# Editing a minibinder against a response regulator receiver domain

The target is a response regulator receiver domain protein from Nitrospira moscoviensis, and the sequence used may represent just one domain of it.

Target sequence: MGKEGVVMASKQWRPRRRVLVVDDDPDIRLFLCDMLAHWRYEPLQAASGWEALEVLQCSRVDVVLLDLVMPTMDGLDTLHEIKRHYRDLPVIMMSALMTPQLGRELLAEGAQDWMEKPVRREALSVALLSVPTLSGRADHSTTGSGDA

The starting binder is a helical miniprotein of 82 residues: DKEEKEELKEAFAEFYLEKRKEASPEEREEFQKDFKAGFKEVEKNWDKYKDLVKKYIKDPEKFLELMKELAKKYEEREAKKQ

Predicted starting complex, target first:
């Protein structure tokens, strides 16, 4: 019978996926967080790459939306630090500079996906639905590395 | 025109990626702020600036100065909204 009723509870209810929004523009953060909450995600915010790393140390996060051009620690620096410490954490890059060529380069740097700003509701929805679910399971032992 | 815009965005992205490597920590913060604001000015006024951008994109030092000037214009425009 496994581990009593705990197994039953976990099968009937899935925790909301936590999405960390990293962007130095507070209006963009609020817009994205409102949209994510409407879709029943749990949004978290960071105004900088440094703050993003602090949030990751203190909270489980299932996917990161990361702006590229930010003062001090930019999105590329932040992406590299995230991949050094949280190899399996999906990061979706955002930028007004986004083109297919830049997108390919960011994928080569370890990003899961990319979106052009201004971020459209439909594009965000598709990008999030395409993220391999770590099942909200930070402890998924069979996929500890990025799955091909 | 979409092809031209995409080519220039690629040039902007290449410039950003190269310049961020060269800048000292102090210079990076100012550069990133100026670049972000300057690009917003170009994006909002594409037809006005596209030829000017093409002219200077091949000269990194002059292009950096152009971006600083465009950032000033963007900031002035934003201040008037206050």
């Amino acid at each position: 019978m496994g581990k009593e009723g705990v197994v039953m509870a976990s099968k009937q209810w899935r925790p909301r996926r936590r999405v960390l929004v990293v962007d130095d523009d507070p209006d963009i953060r609020l817009f994205l967080c409102d949209m994510l909450a409407h879709w029943r995600y749990e949004p978290l915010q960071a105004a900088s790459g440094w703050e993003a790393l602090e949030v990751l140390q203190c909270s489980r996060v299932d996917v990161v939306l990361l702006d590229l051009v930010m003062p001090t620690m930019d999105g590329l620096d932040t992406l590299h630090e995230i991949k050094r410490h949280y190899r399996d954490l999906p990061v979706i890059m955002m930028s007004a500079l986004m083109t297919p060529q830049l997108g390919r380069e960011l994928l080569a740097e370890g990003a899961q996906d990319w979106m052009e700003k201004p971020v459209r509701r439909e594009a965000l929805s598709v990008a999030l639905l395409s993220v391999p679910t770590l099942s909200g399971r930070a402890d998924h032992s069979t996929t500890g590395s990025g799955d091909a | 025109d979409k092809e031209e815009k995409e080519e220039l965005k690629e040039a902007f992205a290449e410039f950003y990626l190269e310049k961020r490597k060269e800048a000292s920590p102090e210079e990076r913060e100012e550069f990133q702020k100026d670049f972000k604001a300057g690009f917003k000015e170009v994006e909002k006024n594409w037809d006005k600036y596209k030829d000017l951008v093409k002219k200077y994109i091949k000269d990194p030092e002059k292009f950096l100065e152009l971006m600083k000037e465009l950032a000033k214009k963007y900031e002035e425009r934003e201040a008037k909204k206050q």

The site consists largely of target loops and their neighboring helices. Asp24, Asp67, Asp74, Asp77, Glu105 and Glu116 make it acidic, while Val69, Pro71, Leu76, Ala96, Leu97 and Leu102 supply nonpolar surface. The binder faces it with its first two helices.

All structures and effects described here are computed predictions of the interface, not measurements. Each trial is compared with the reference, the best design so far, which is initially the starting binder. Edited residues always belong to the binder, and the partners they touch belong to the target.

Trial 1. Glutamine goes in place of Arg20 in helix 1, and leucine in place of Phe39 in helix 2. The arginine forms salt bridges with target Asp74 and Asp77 and lies against Leu76; the phenylalanine covers Ala96 and Leu97. The predicted effect is strongly negative. No reliable binding pose emerges. Losing a positive charge and shrinking a hydrophobic contact could each contribute.

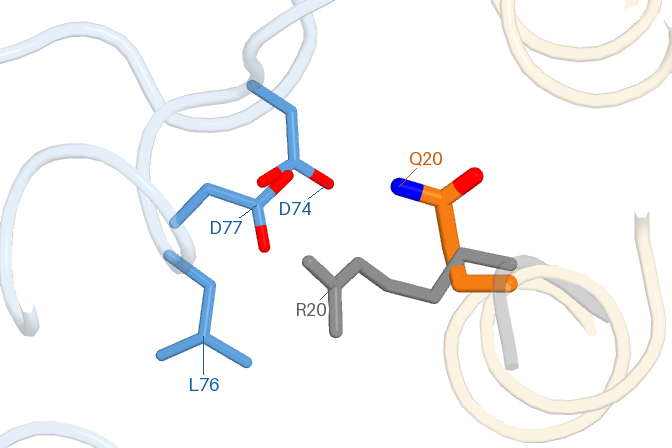
Glutamine in place of Arg20, overlaid on the reference pose near Asp74, Leu76 and Asp77, with the old side chain gray, the new one orange and target residues blue. These views use one predicted model apiece and draw its polar contacts as dashes; the text counts only contacts that most of the models share.

Trial 2. The edits are glutamine in place of Glu14, which has no lasting target contact, and arginine in place of Gln32, which touches Pro71 and hydrogen-bonds to the Thr72 backbone. Together they are predicted to strengthen binding greatly, and this design becomes the reference. Arg32 keeps the Pro71 contact and forms salt bridges with Asp74 and Asp77, while binder Arg28 gives up its bridge to Asp77. Gln14 only grazes Gln101. A long, positive side chain reaching the aspartates is a plausible source of the gain, though removing a negative charge near an acidic target may also help.

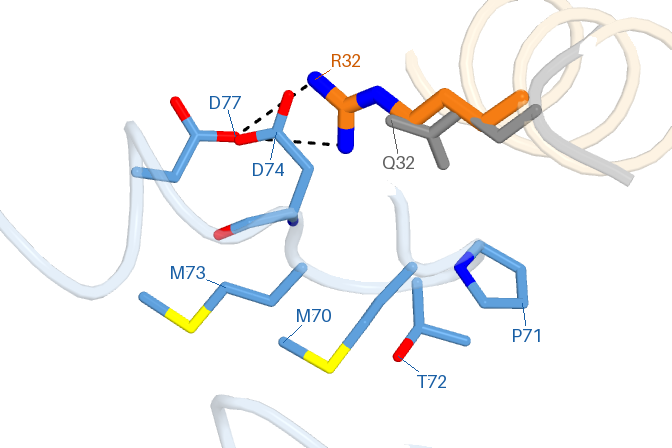
Arginine in place of Gln32, with target Pro71, Thr72, Asp74 and Asp77.

Trial 3. Tyrosine is tried in place of Phe12, which brushes Leu97, along with glutamate in place of Lys36. The lysine pairs with Asp24 and Asp67 and meets Val69 through both packing and a backbone hydrogen bond. The pair is predicted to be severely damaging. The complex cannot be placed with confidence. Repulsion between Glu36 and the aspartates is a likely cause, although the tyrosine's share is unknown.

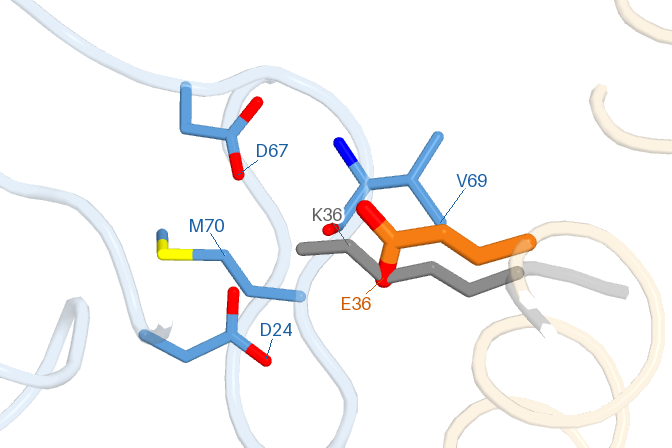
Glutamate in place of Lys36, overlaid on the reference pose near target Asp24, Asp67 and Val69.

Trial 4. This variant has asparagine in place of Lys9 and phenylalanine in place of Arg20. Lys9 lies along Leu97, hydrogen-bonds to the backbone of Ala96 and Met98, and pairs with Glu116; Arg20 bridges Asp74 and Asp77. The change is predicted to impair binding severely. With no trustworthy pose, the reason is an inference: helix 1 loses positive anchors at both ends of its contact face.

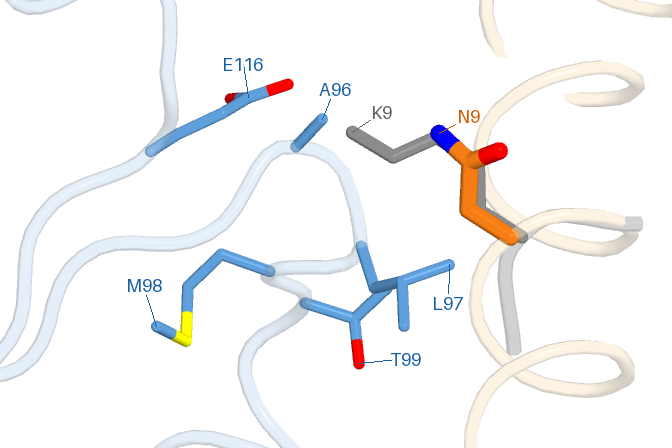
Asparagine in place of Lys9, overlaid on the reference pose near target Ala96, Leu97, Met98 and Glu116.

Trial 5. Asparagine goes in place of Glu10, which rests against Thr99, and leucine in place of Phe35, which spans Val69 and Leu97. The predicted effect is negative and large. The binding arrangement is left uncertain. Leucine may be too small to join the two nonpolar loop residues, and asparagine is also a poorer helix former than glutamate.

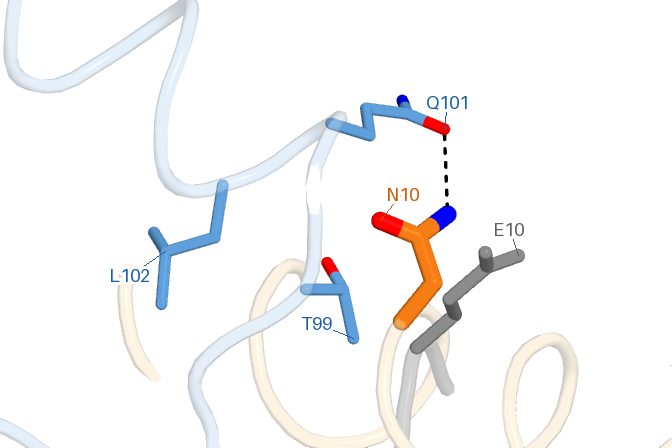
Asparagine in place of Glu10, with target Thr99, Gln101 and Leu102.

Trial 6. The binder receives asparagine in place of Arg20, the partner of Asp74, Leu76 and Asp77, and leucine in place of Glu43, which just reaches Ala96 from helix 2. These edits are predicted to weaken binding sharply. Asn20 retains only a hydrogen bond to Asp74, and Leu43 finds no steady partner. A short, neutral amide seems a poor substitute for arginine's reach and charge.

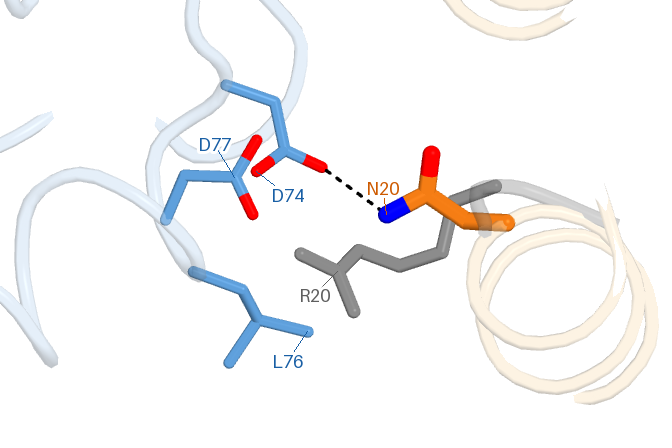
Asparagine in place of Arg20, with target Asp74, Leu76 and Asp77.

Trial 7. Phenylalanine in place of Tyr16 accompanies glutamine in place of Arg20. The tyrosine sits against Val69 and hydrogen-bonds to Asp74, one of the arginine's salt-bridge partners. The combination is predicted to be very harmful. No dependable pose results. Both edits withdraw bonds from Asp74, perhaps leaving its charge poorly satisfied, but the value of the tyrosine hydroxyl alone cannot be judged.

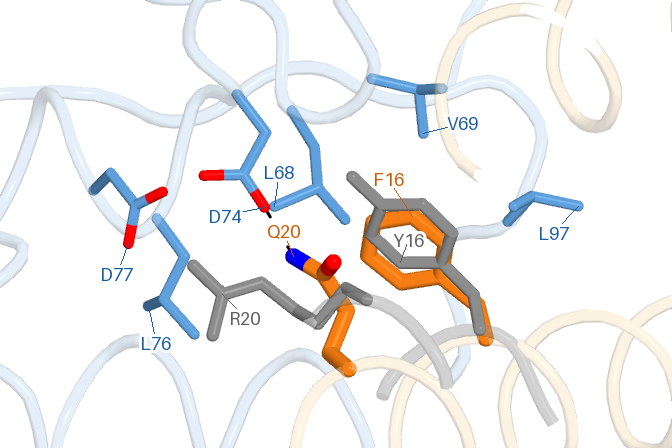
Phenylalanine in place of Tyr16 and glutamine in place of Arg20, with target Val69, Asp74, Leu76 and Asp77.

Trial 8. Serine is put in place of Lys9, which binds Glu116 and the Ala96 to Met98 loop, and leucine in place of Lys36, which binds Asp24, Asp67 and Val69. This is predicted to impair binding greatly. The model settles on no convincing pose. Each interface helix loses a lysine, so reduced charge complementarity is a reasonable explanation, though the edits need not matter equally.

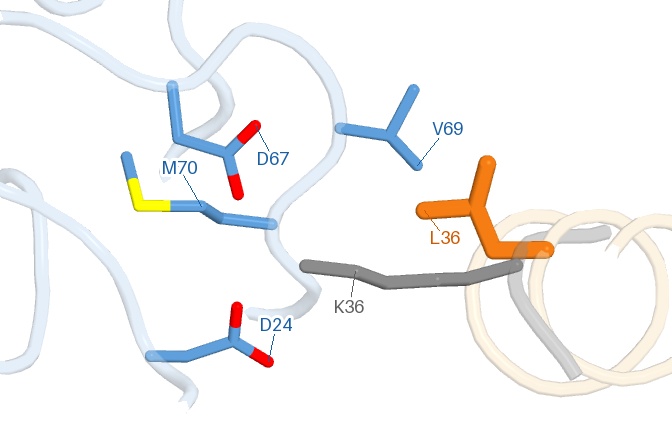
Leucine in place of Lys36, overlaid on the reference pose near target Asp24, Asp67 and Val69.

Trial 9. The edits are methionine in place of Phe12, at the fringe of Leu97, and serine in place of Glu29, which lies against Pro71 and Thr72. They are predicted to be tolerated, with essentially no change, and the reference stays. Met12 touches Leu97 just as lightly, and Ser29 hydrogen-bonds to the Pro71 backbone. Binder Phe35 loses contact with Val69, while Glu10 gains a hydrogen bond to Thr99. Neither edited position appears to need its original side chain.

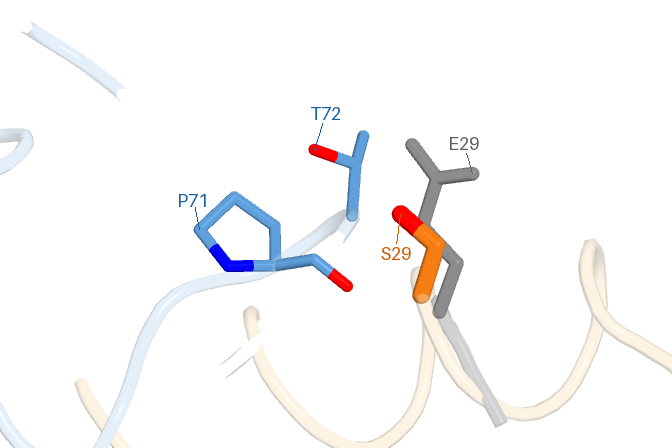
Serine in place of Glu29, with target Pro71 and Thr72.

Trial 10. Tyrosine goes in place of both Arg20 and Arg32. Each arginine bridges Asp74 and Asp77, with the first also touching Leu76 and the second Pro71. The predicted effect is heavily negative. The rings do find partners: Tyr20 contacts Leu76 and hydrogen-bonds to Asp77 and His80, and Tyr32 meets Val69 and Asp74. Neutral contacts apparently cannot make up for the positive charges removed from this acidic patch.

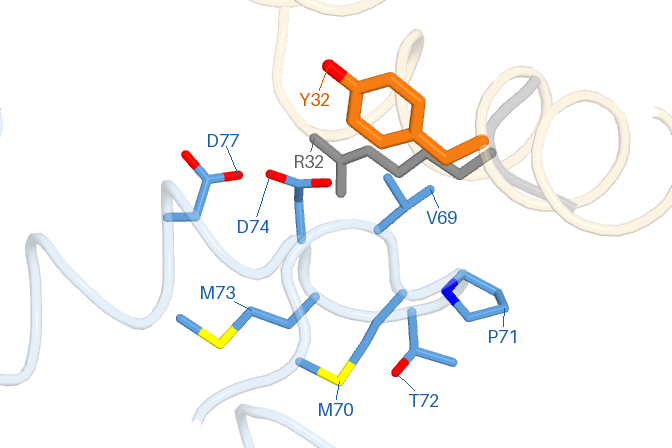
Tyrosine in place of Arg32, with target Val69, Pro71, Asp74 and Asp77.

Trial 11. Isoleucine goes in place of Ala23, a loop residue with no stable target contact, and valine in place of Glu29, which touches Pro71 and Thr72. The pair is predicted to improve binding, and the variant becomes the reference. Val29 keeps both contacts, while Ile23 makes no regular contact. Binder Arg32 gains a hydrogen bond to the Pro71 backbone and loses its bridge to Asp77. Since serine at position 29 also removed the charge without a net gain, valine's nonpolar fit against proline may matter, although Ile23 could act indirectly.

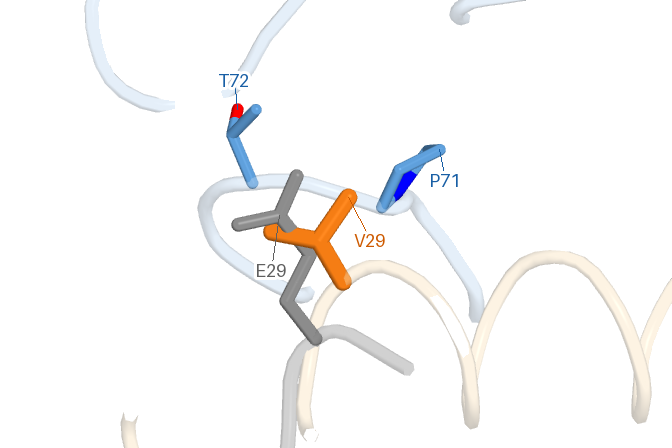
Valine in place of Glu29, with target Pro71 and Thr72.

Trial 12. Lysine is tried in place of Arg28, now only skimming Pro71, with glutamate in place of Lys55, which lies in helix 3 without a target partner. The edits are predicted to weaken binding. Lys28 remains marginal and Glu55 engages nothing; binder Val29 loses Thr72, while Arg32 regains Asp77. These contacts do not readily explain the result, though a more negative binder may suit an acidic target less well.

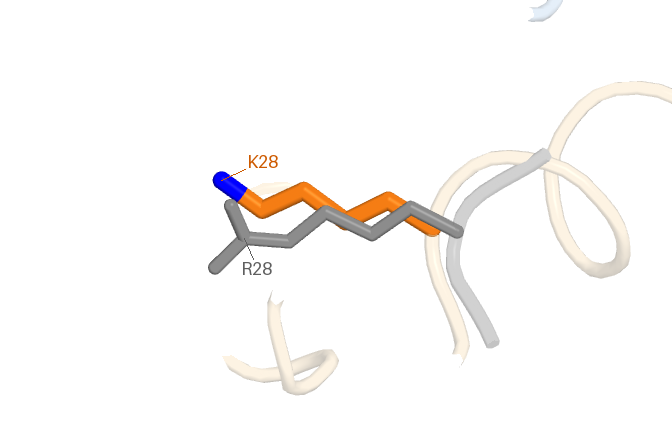
Lysine in place of Arg28, with no target residue near enough to show.

Trial 13. This variant carries tyrosine in place of Gln14, which grazes Glu105, and asparagine in place of Arg32. The arginine lies along Met70 and Pro71, hydrogen-bonds to the Pro71 and Thr72 backbone, and pairs with Asp74. The predicted effect is negative. Tyr14 has no persistent contact. Asn32 touches Met70 and Pro71 and bonds to the Met70 backbone, but the Asp74 salt bridge is gone, and binder Val29 loses Thr72. A looser hold on this loop may be responsible.

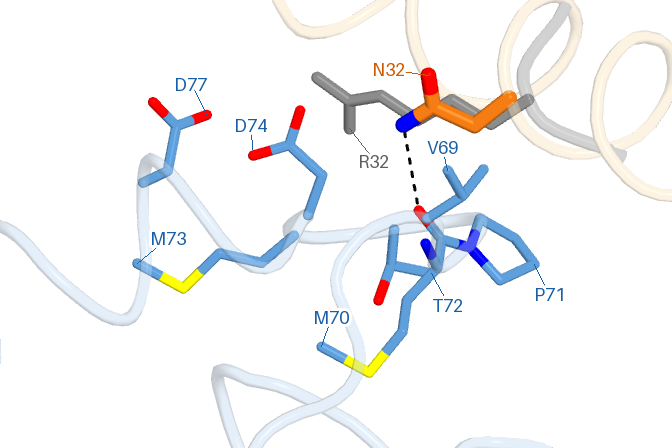
Asparagine in place of Arg32, with target Met70, Pro71, Thr72 and Asp74.

Trial 14. Histidine goes in place of Arg20, which bridges Asp74 and Asp77, and tryptophan in place of Phe35, which sits between Val69 and Leu97. The change is predicted to be highly damaging. It yields no credible pose. Histidine is shorter than arginine and mostly uncharged at neutral pH, and tryptophan may crowd the space that phenylalanine fills.

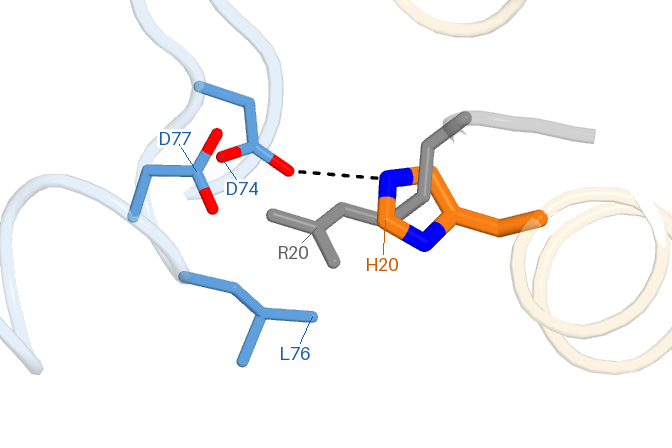
Histidine in place of Arg20, with target Asp74, Leu76 and Asp77.

Trial 15. Lysine in place of Arg28, at the edge of Pro71, is paired with glutamate in place of binder Arg77, a helix 4 residue with no steady target contact. The edits are predicted to be harmless, and the reference is unchanged. Lys28 still skims Pro71, and Glu77 makes no contact. This points toward the Lys55 edit as the source of the loss in trial 12, and suggests that overall charge alone does not account for it.

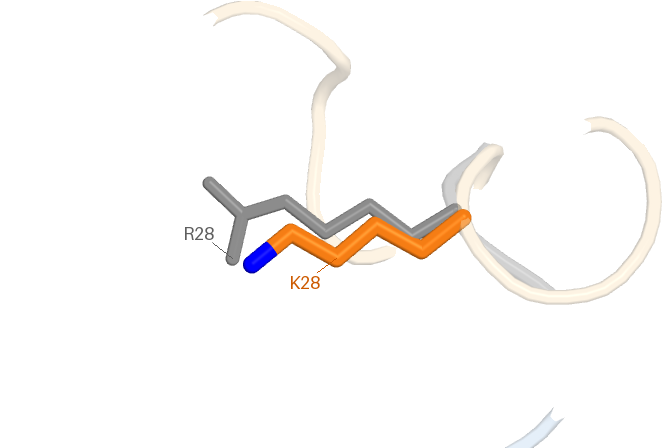
Lysine in place of Arg28, shown without target residues because none lies close by.

Trial 16. Threonine is put in place of Glu10, and isoleucine in place of Phe35. The glutamate now hydrogen-bonds to Thr99 and Gln101, though it sits near the like charge of Glu105; the phenylalanine contacts Val69 and Leu97. The result is predicted to impair binding. Thr10 only brushes its neighbors, and Ile35 loses steady contact altogether. Both smaller side chains seem to fall short of the target, outweighing any relief of repulsion.

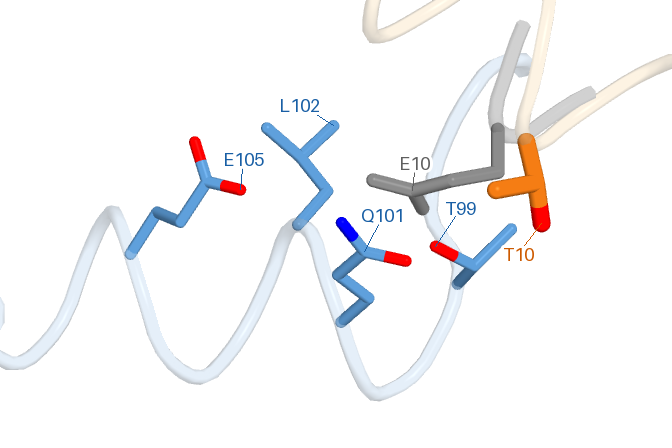
Threonine in place of Glu10, with target Thr99, Gln101 and Glu105.

Trial 17. The edits, both in helix 1, are asparagine in place of Glu6, which touches Thr99, and tyrosine in place of Leu17, which meets Leu102. They are predicted to be harmful. Asn6 scarcely reaches Thr99, while Tyr17 keeps Leu102 and adds Leu76. Binder Arg32 loses its hydrogen bond to the Thr72 backbone. The larger ring may shift the binder a little, or the loss may arise at position 6.

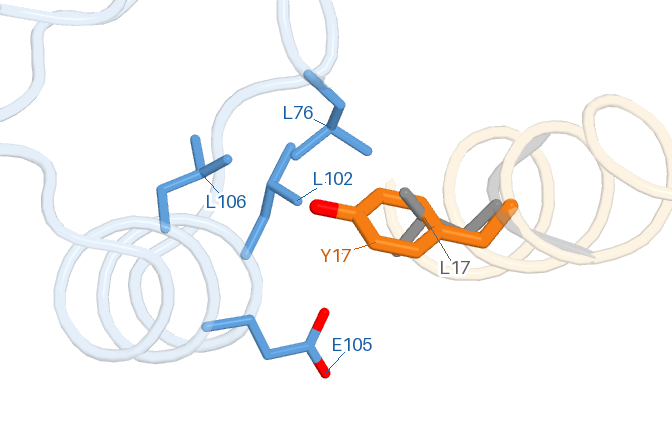
Tyrosine in place of Leu17, with target Leu76, Leu102 and Glu105.

Trial 18. Lysine goes in place of Leu17, the neighbor of Leu102, and leucine in place of Phe39, which covers Ala96 and Leu97. The pair is predicted to weaken binding substantially. Lys17 forms a salt bridge with Glu105, but both it and binder Ala13 lose contact with Leu102. Leu39 keeps only Leu97. The new ion pair probably fails to repay the lost hydrophobic packing.

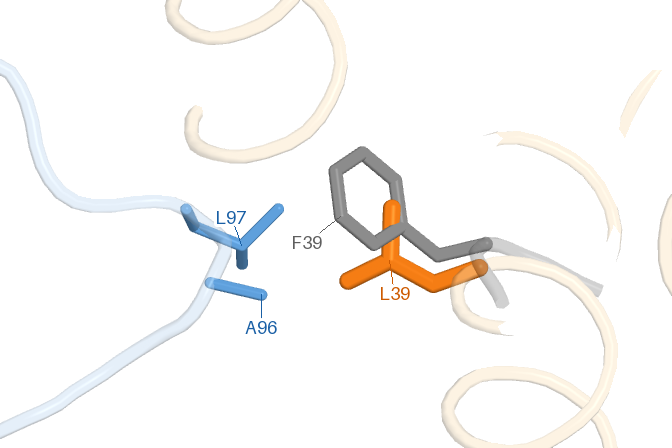
Leucine in place of Phe39, with target Ala96 and Leu97.

Trial 19. Asparagine is tried in place of Arg32, which holds the Met70 to Asp74 loop, and serine in place of Lys36, which binds Asp24, Asp67 and Val69. The predicted effect is about neutral, and the reference stays. Asn32 contacts Pro71, Thr72 and Asp74 and hydrogen-bonds to the Thr72 backbone, while Ser36 meets Met70 and Pro71. Elsewhere in the binder, Arg28 pairs with Asp77, Tyr16 gains Leu68 and Lys33 gains Thr72. The small polar residues may let the loop settle differently, so the salt bridges at these positions appear replaceable in this combination.

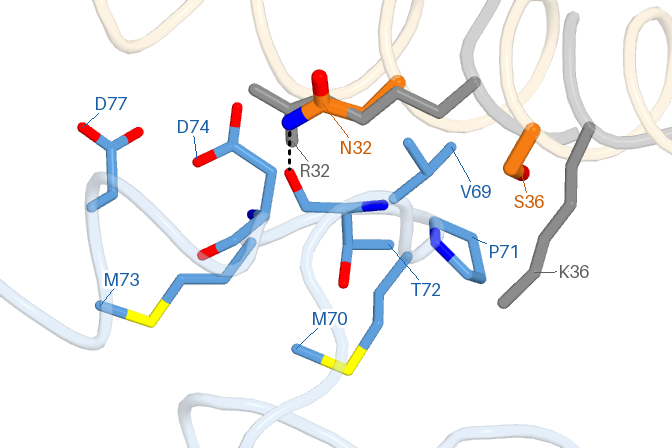
Asparagine in place of Arg32 and serine in place of Lys36, with target Val69, Met70, Pro71, Thr72 and Asp74.

The best design overall comes from trial 11. It carries glutamine in place of Glu14, isoleucine in place of Ala23, valine in place of Glu29 and arginine in place of Gln32. Its interface is modelled with confidence, and it is predicted to bind far better than the starting design.

Final sequence: DKEEKEELKEAFAQFYLEKRKEISPEERVEFRKDFKAGFKEVEKNWDKYKDLVKKYIKDPEKFLELMKELAKKYEEREAKKQ

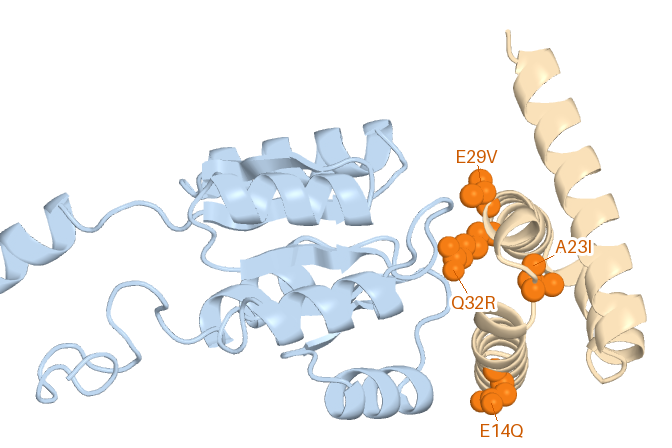
The whole final complex, with the target pale blue, the binder pale orange and side chains that differ from the start as orange spheres.

The predictions favor a binder that places long, positive side chains against the target's acidic groups and close-fitting nonpolar ones against its loops. Because every edit came paired with another, individual roles remain inferences. The most consistent preference is for arginine at binder position 20, facing target Asp74 and Asp77: every variant lacking it is predicted to fare much worse. Lys9, beside Glu116 and the loop backbone, is also favored, and Tyr16 offers a ring for Val69 and a hydroxyl for Asp74. Arg32 and Lys36 suit the nearby aspartates, though asparagine and serine together are tolerated there.

For packing, the predictions favor phenylalanine at binder positions 35 and 39 against target Val69, Ala96 and Leu97, leucine at 17 against Leu102, and valine at 29 against Pro71. Glu6 and Glu10 are best left beside Thr99, while positions 12 and 28 allow some variation. The changes to avoid are a neutral residue at 20, a short one at 9, an acidic one at 36, resizing either central phenylalanine, and trading hydrophobic contact for a peripheral salt bridge.